# Nanobody variants against ribosomal protein uL18

The target is large ribosomal subunit protein uL18 from Petrotoga mobilis.

Target sequence: MIKQLDKKALRQKRHLRVRKNVRGTSEKPRLTVFKSQKHIYAQIIDDTKGVTLASASTTQKQLKEKLEKTWDENAAKEVGKLIAEKAKEKGITEIVFDRSGYKYHGKVKALAEAARETGLKF

Starting nanobody, numbered sequentially along the chain: EVQLVESGGGLVQPGGSLTLSCAASGFTVGDANDAWYRQAPGKKRELVAGVAGNGMLVYMDSVKGRFTISRDNAKNSVYLQMNSLRAEDTAVYYCAALLLDDDSYQYWGQGTLVTVSS

Folding the sequences together gives this model.
């Protein structure tokens, strides 16, 4: 019962935070994440041009064949590693991380830290 | 109270087009990660397309180039434009929303049936 009353306060607080959008540039593009029930997605976006520069997800064959589960923290780490590798192939070394409204913990944190360990600066 | 109401399903011939709509109430669609999922008979429910509150777009591989997810903030609605429909696109389509910073709850509509058949 108490949790139901807190949902409106949490939604209003989250609404205010979403209004502070993270933006990337061509020189320092935005690394962003999306989670579905079974998969984890990452993209590097140049917001000045509105284009995706690189993408990685657990739906891609190279990760799907490698992973027992496509939705856990280990999967998030593998997505983070892969997006960082793809970024480096395109000469991208610095990014701004956009947690996409998710809290910075669990899978989102695991993805971001793996990307940093693989050589992205942020 | 959060509600999602899908519409626009129906019977369509292969190669045809259909637009699904999802009217949202109780939250602003721009403050959520919105998605369309589908479930075909005998299969697990799967993500078709998603749009994050920050504008990130995702699509399942089999629908890329044929389906487009979009939001209309003025109408507080999410859409799925489906082109070049195939028999394997036959499913119940569900609108879903995850309100940002409350990832304990994903809200679902009741679904709309799309049948692709001659």

All structures and binding effects here are computed, and only experiments could confirm them.

## Methionine 56 to aspartate

Met56, in the binder's CDR2, lies against target strand residues Thr32, Val33, Phe34, Tyr41, Ala42 and Gln43. Is binding preserved in the aspartate variant?

Prediction: No, it is greatly reduced. The variant cannot be placed reliably on the target, probably because a short, charged side chain suits this largely nonpolar patch poorly.

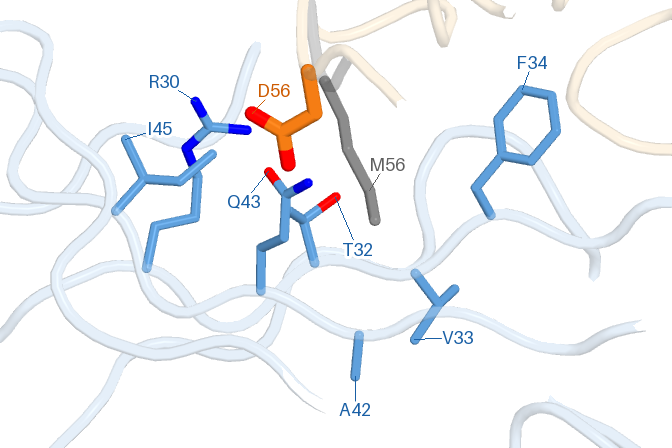
Methionine 56 to aspartate, overlaid on the earlier pose, with the old side chain gray, the new one orange and target residues, including Thr32, Phe34 and Gln43, blue. Throughout, dashed lines are the polar contacts of just the one model drawn; a bond that most other predictions lack is treated as absent in the text.

## Glycine 53 to asparagine

Gly53 in CDR2 has no lasting contact with the target. What is the expected effect of asparagine here?

Prediction: It is expected to enhance binding, and this variant becomes the running best. Asn53 grazes target Arg19, Ser100 and Gly101, the pose shifts, and binder Asp101 loses its backbone hydrogen bond to target Gly101. Such light contacts do not clearly explain the gain.

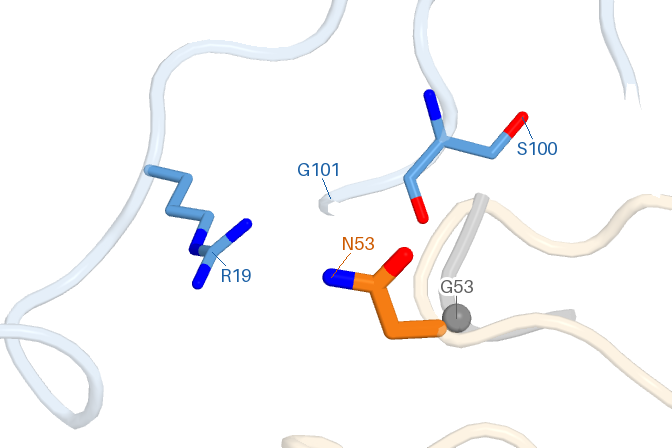
Glycine 53 to asparagine, with target Arg19, Ser100 and Gly101.

## Asparagine 33 to tyrosine

Asn33 in CDR1 hydrogen-bonds to target Tyr102. Does tyrosine in its place compromise recognition?

Prediction: Yes, severely. Tyr33 rests on target Phe34 and Lys35 instead. Binder Leu98 and Gln106 gain contacts, but framework residues Tyr37, Leu47 and Trp108 lose interactions with target Ser36 or Gln37. The ring seems to cost a hydrogen bond and unsettle the neighboring interface.

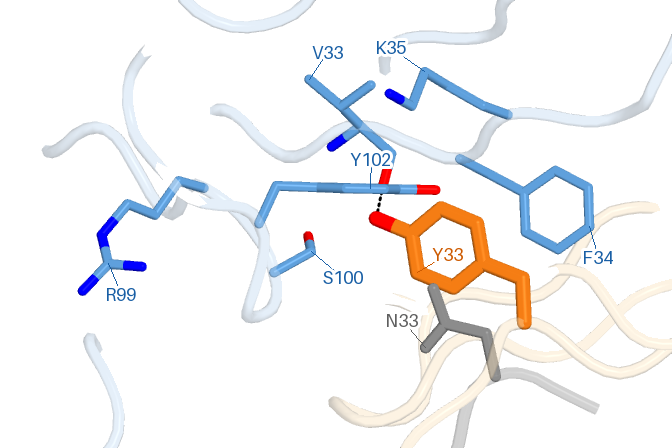
Asparagine 33 to tyrosine, with target Phe34, Lys35 and Tyr102.

## Alanine 52 to leucine

Ala52 in CDR2 only brushes target Phe34 in the running best. Does leucine help or hurt?

Prediction: It hurts badly. No dependable binding pose emerges, which suggests there is too little room for a larger side chain.

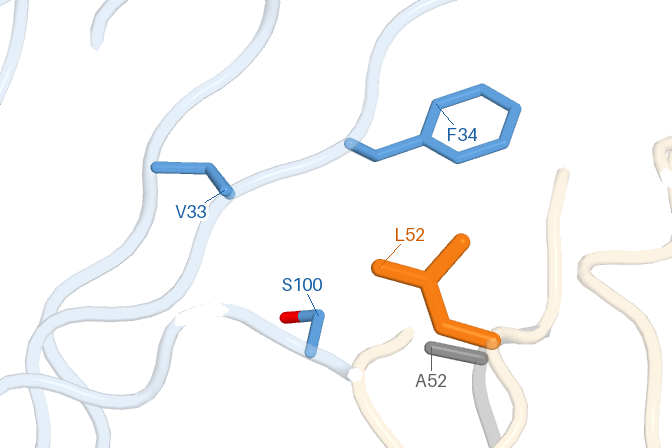
Alanine 52 to leucine, with target Val33, Phe34 and Ser100.

## Alanine 52 to tyrosine

The same binder alanine, just touching target Phe34, now becomes tyrosine. In which direction does affinity shift?

Prediction: Steeply downward. The model again finds no convincing complex. With aliphatic and aromatic replacements both faring poorly, size is the likely problem.

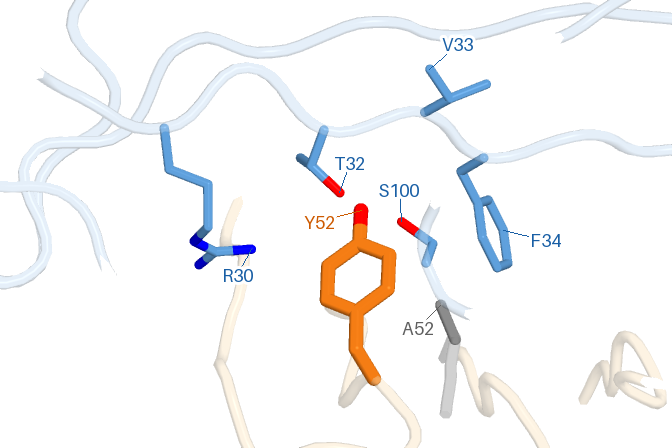
Alanine 52 to tyrosine, with target Thr32, Phe34 and Ser100.

## Aspartate 34 to threonine

Asp34 in CDR1 makes glancing contact with target Phe34. Does the threonine variant preserve binding?

Prediction: No, binding is reduced. Threonine makes the same faint contact, so the contacts leave this loss unexplained.

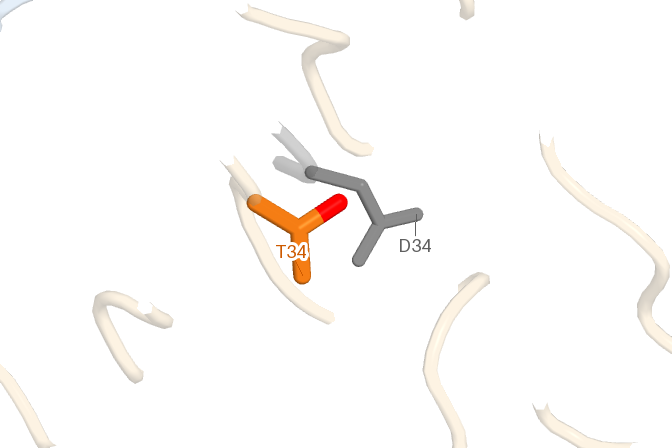
Aspartate 34 to threonine, with no target residue near enough to be drawn.

## Asparagine 54 to glutamate

Asn54 in CDR2 hydrogen-bonds to target Thr32, Asp98 and Ser100, and sits against that serine. What effect should glutamate have?

Prediction: It is expected to diminish binding greatly, and no reliable pose is found. Glutamate is longer, lacks the amide's hydrogen-bond donor and would bring negative charge near target Asp98, any of which could break the network.

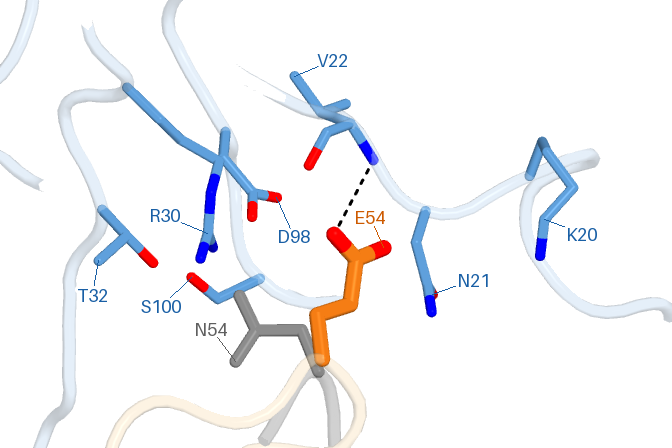
Asparagine 54 to glutamate, with target Thr32, Asp98 and Ser100.

## Aspartate 101 to tyrosine

In the running best, Asp101 of CDR3 leans on target His15. Is recognition compromised by a mutation to tyrosine?

Prediction: Yes, heavily. The variant's placement becomes uncertain. Lost negative charge near a basic target, or added bulk, could be responsible, but the contacts cannot say which.

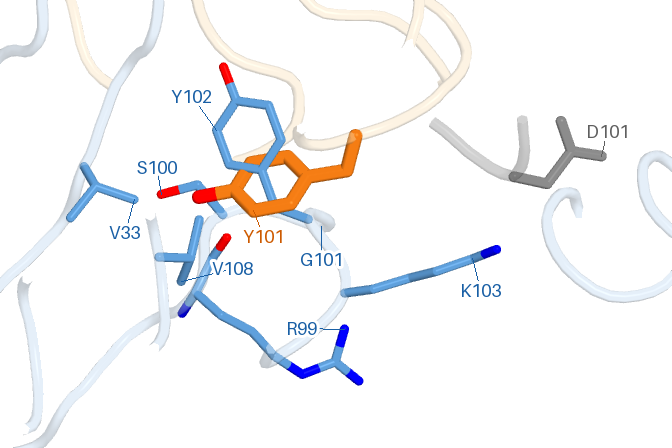
Aspartate 101 to tyrosine, overlaid on the earlier pose, with target Arg99, Gly101 and Lys103.

## Methionine 56 to tyrosine

Binder Met56 still covers the target strands around Phe34 and Tyr41. Does tyrosine here help or hurt?

Prediction: It hurts greatly, leaving no trustworthy pose. A rigid ring probably cannot follow this surface as flexible methionine does.

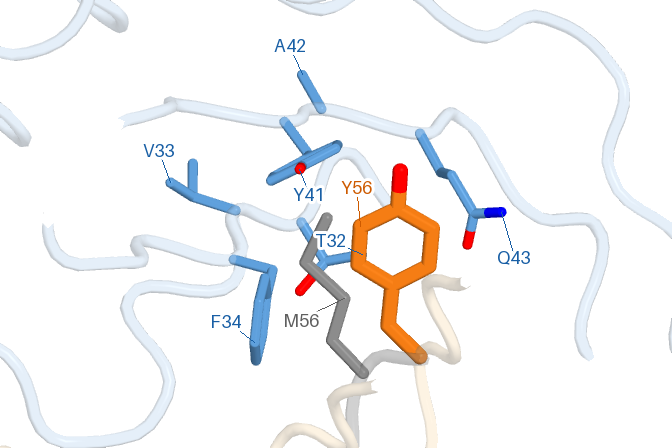
Methionine 56 to tyrosine, with target Phe34, Tyr41 and Gln43.

## Glutamine 106 to arginine

Gln106 in CDR3 makes no consistent contact with the target. Which way does arginine move affinity?

Prediction: Upward, and the mutation joins Asn53 in the running best. Arg106 hydrogen-bonds to the backbone of target Lys35, while binder Ala52 settles against target Phe34. Arginine's length likely lets it reach a carbonyl that glutamine does not hold.

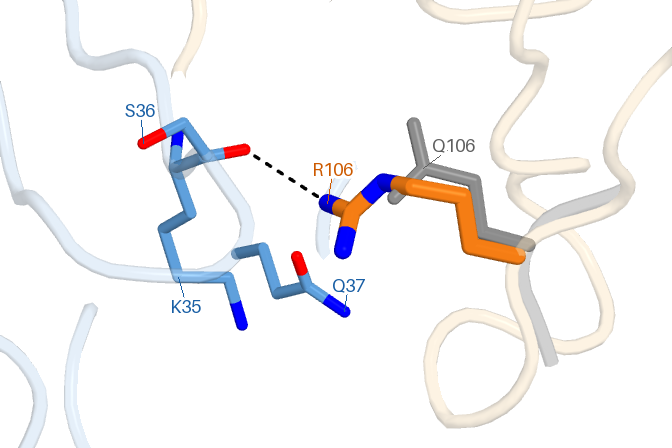
Glutamine 106 to arginine, with target Lys35, Ser36 and Gln37.

## Leucine 98 to tyrosine

Leu98 in CDR3 rests against target Tyr102. Is binding preserved when the leucine becomes tyrosine?

Prediction: Preserved and improved, so this mutation is also carried forward. Tyr98 keeps the same partner. Binder Asn33 leaves target Phe34, presses against Tyr102 and gains a hydrogen bond to the Ser100 backbone, while binder Asp103 gains contact with target Lys103. The broader ring may seat the binder better along this target loop.

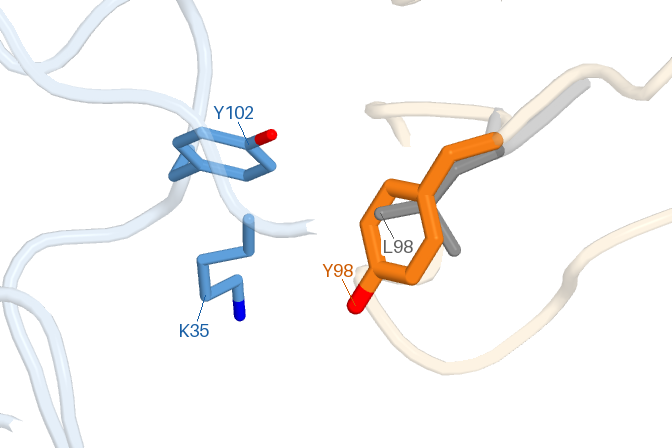
Leucine 98 to tyrosine, with target Lys35 and Tyr102.

## Asparagine 53 to tyrosine

Binder Asn53 now lightly touches target Arg17, Ser100 and Gly101. In short, what should tyrosine do to binding?

Prediction: It should diminish binding sharply. Tyr53 makes fuller contact with target Arg19, Ser100 and Gly101, but binder Leu100 comes away from target Tyr102. This position seems to accept a modest side chain, whereas a large one gains contact at a neighbor's expense.

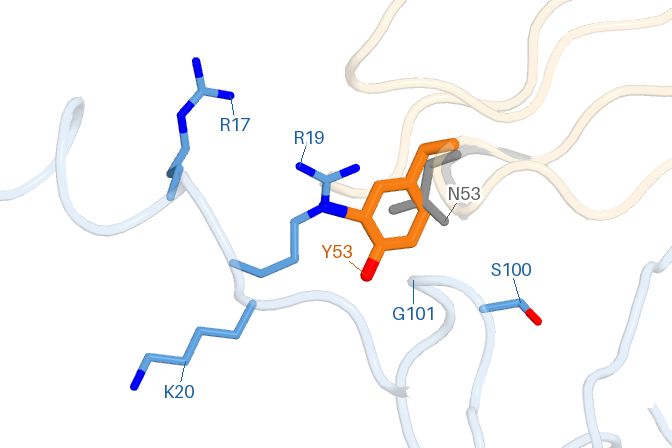
Asparagine 53 to tyrosine, with target Arg19, Ser100 and Gly101.

## Aspartate 103 to leucine

Asp103 in CDR3 lies against target Lys103 and hydrogen-bonds to target His105. Does leucine compromise recognition?

Prediction: Yes, seriously. Leu103 finds no stable partner, and contacts are lost between binder Asn33 and target Tyr102 and between binder Arg106 and target Ser36. A carboxylate probably suits this polar, basic stretch in a way that a hydrocarbon cannot.

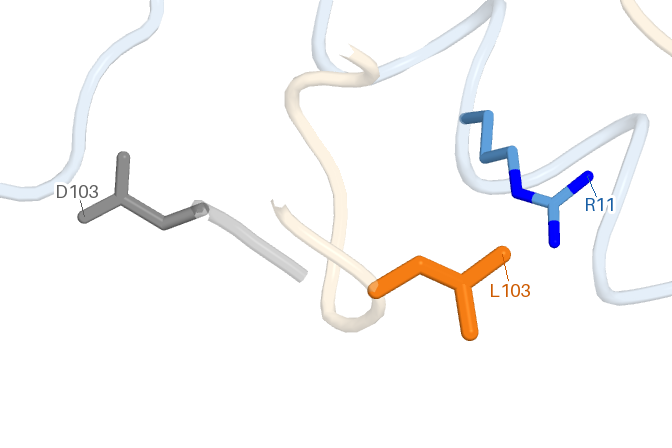
Aspartate 103 to leucine, with the earlier binder overlaid on the new pose and target Arg11 shown.

## Methionine 56 to isoleucine

Binder Met56 spans target Thr32 to Phe34 and Tyr41 to Gln43. Is isoleucine a help or a hindrance?

Prediction: A major hindrance. The pose shifts, and Ile56 meets target Arg30, Thr32 and Ile45. Binder Asp103 and Arg106 lose their hydrogen bonds to the target, and binder Asn33 loses its packing against target Tyr102. Hydrophobicity alone appears insufficient, with methionine's unbranched shape also mattering.

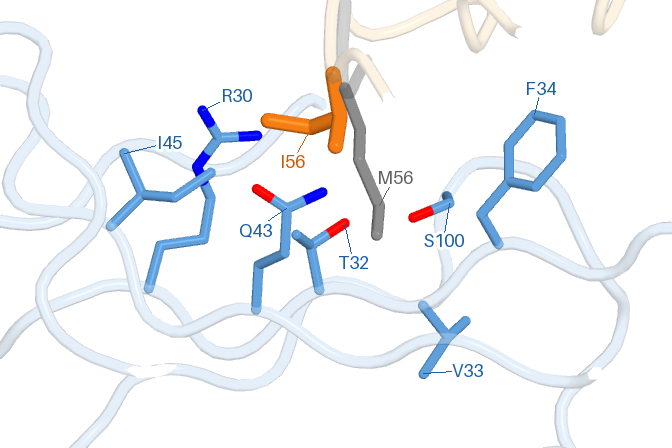
Methionine 56 to isoleucine, with target Arg30, Thr32 and Ile45.

## Methionine 56 to tyrosine, alongside Tyr98 and Arg106

Binder Met56 occupies the same strand patch, but the running best has gained Tyr98 and Arg106 since tyrosine was last tried here. In which direction does the mutation shift affinity now?

Prediction: Far downward. This time a pose is obtained, in which Tyr56 keeps most of methionine's partners but misses target Tyr41. Binder Leu57 loses its backbone hydrogen bond to target Gln43, suggesting that the ring displaces the adjacent main chain.

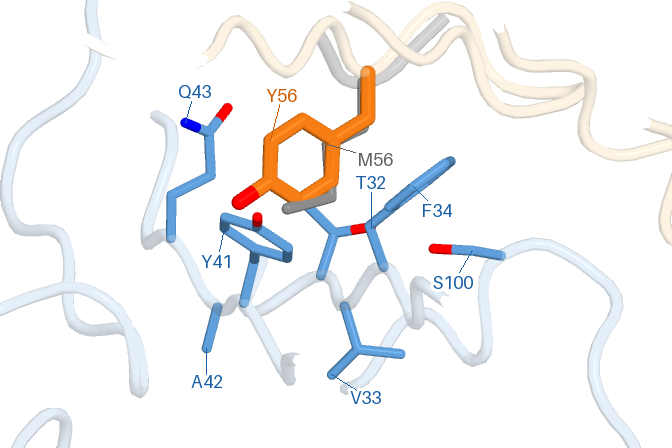
Methionine 56 to tyrosine, with target Thr32, Phe34, Tyr41 and Gln43.

## Arginine 106 to serine

Binder Arg106 hydrogen-bonds to the backbone of target Lys35 and lies along Ser36. Is binding preserved with serine?

Prediction: No, it is much reduced. Ser106 has no persistent contact, and binder Ala52 loses its packing against target Phe34. Like glutamine, serine presumably lacks the necessary reach.

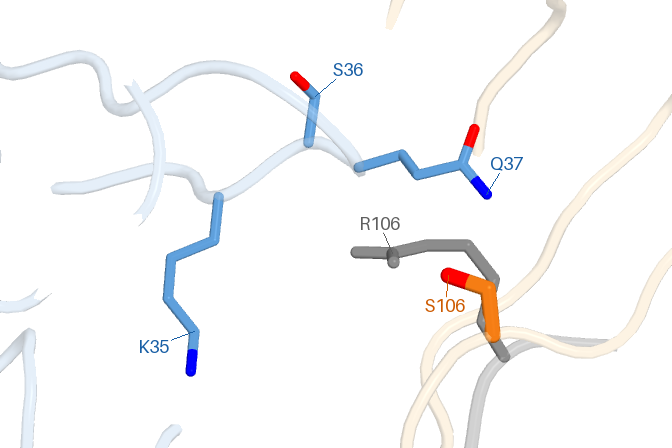
Arginine 106 to serine, with target Lys35, Ser36 and Gln37.

## What this target wants from a binder

The best design overall combines glycine 53 to asparagine, leucine 98 to tyrosine and glutamine 106 to arginine. It is predicted to bind far better than the start, with a confidently modelled interface.

Final sequence: EVQLVESGGGLVQPGGSLTLSCAASGFTVGDANDAWYRQAPGKKRELVAGVANNGMLVYMDSVKGRFTISRDNAKNSVYLQMNSLRAEDTAVYYCAAYLLDDDSYRYWGQGTLVTVSS

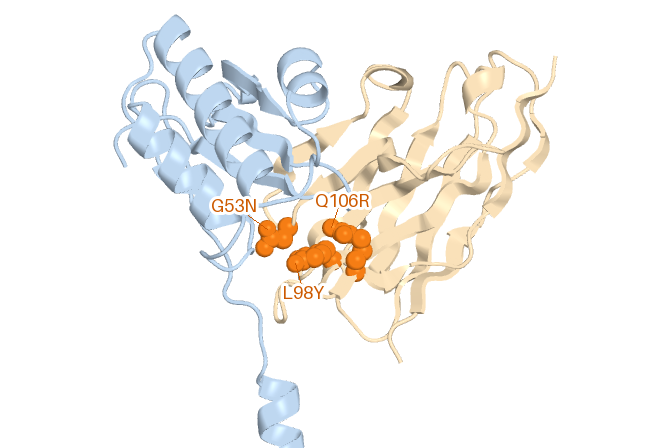
The whole final complex, with the target pale blue, the binder pale orange and the side chains that differ from the start as orange spheres.

On the target's strands, the predictions favor a flexible, unbranched methionine at binder position 56 over aspartate, isoleucine or tyrosine. Binder Val58 and the Leu57 backbone support it. Nearby, they favor a small alanine at 52, a modest asparagine at 53, and an asparagine at 54 that hydrogen-bonds to target Thr32, Asp98 and Ser100.

Along the target loop from Ser100 to His105, the favored binder residues are an aromatic Tyr98, a compact, polar Asn33 and an acidic Asp103, with Leu100 adding nonpolar contact. The target stretch from Lys35 to Gln37 is best met by a long hydrogen-bond donor, binder Arg106, beside framework residues Tyr37, Leu47 and Trp108.

The predictions argue against bulk at binder positions 33, 52 and 53, negative charge at 54 or 56, and a short side chain at 106. They also favor keeping binder Asp34 and Asp101, although the contacts give no clear reason.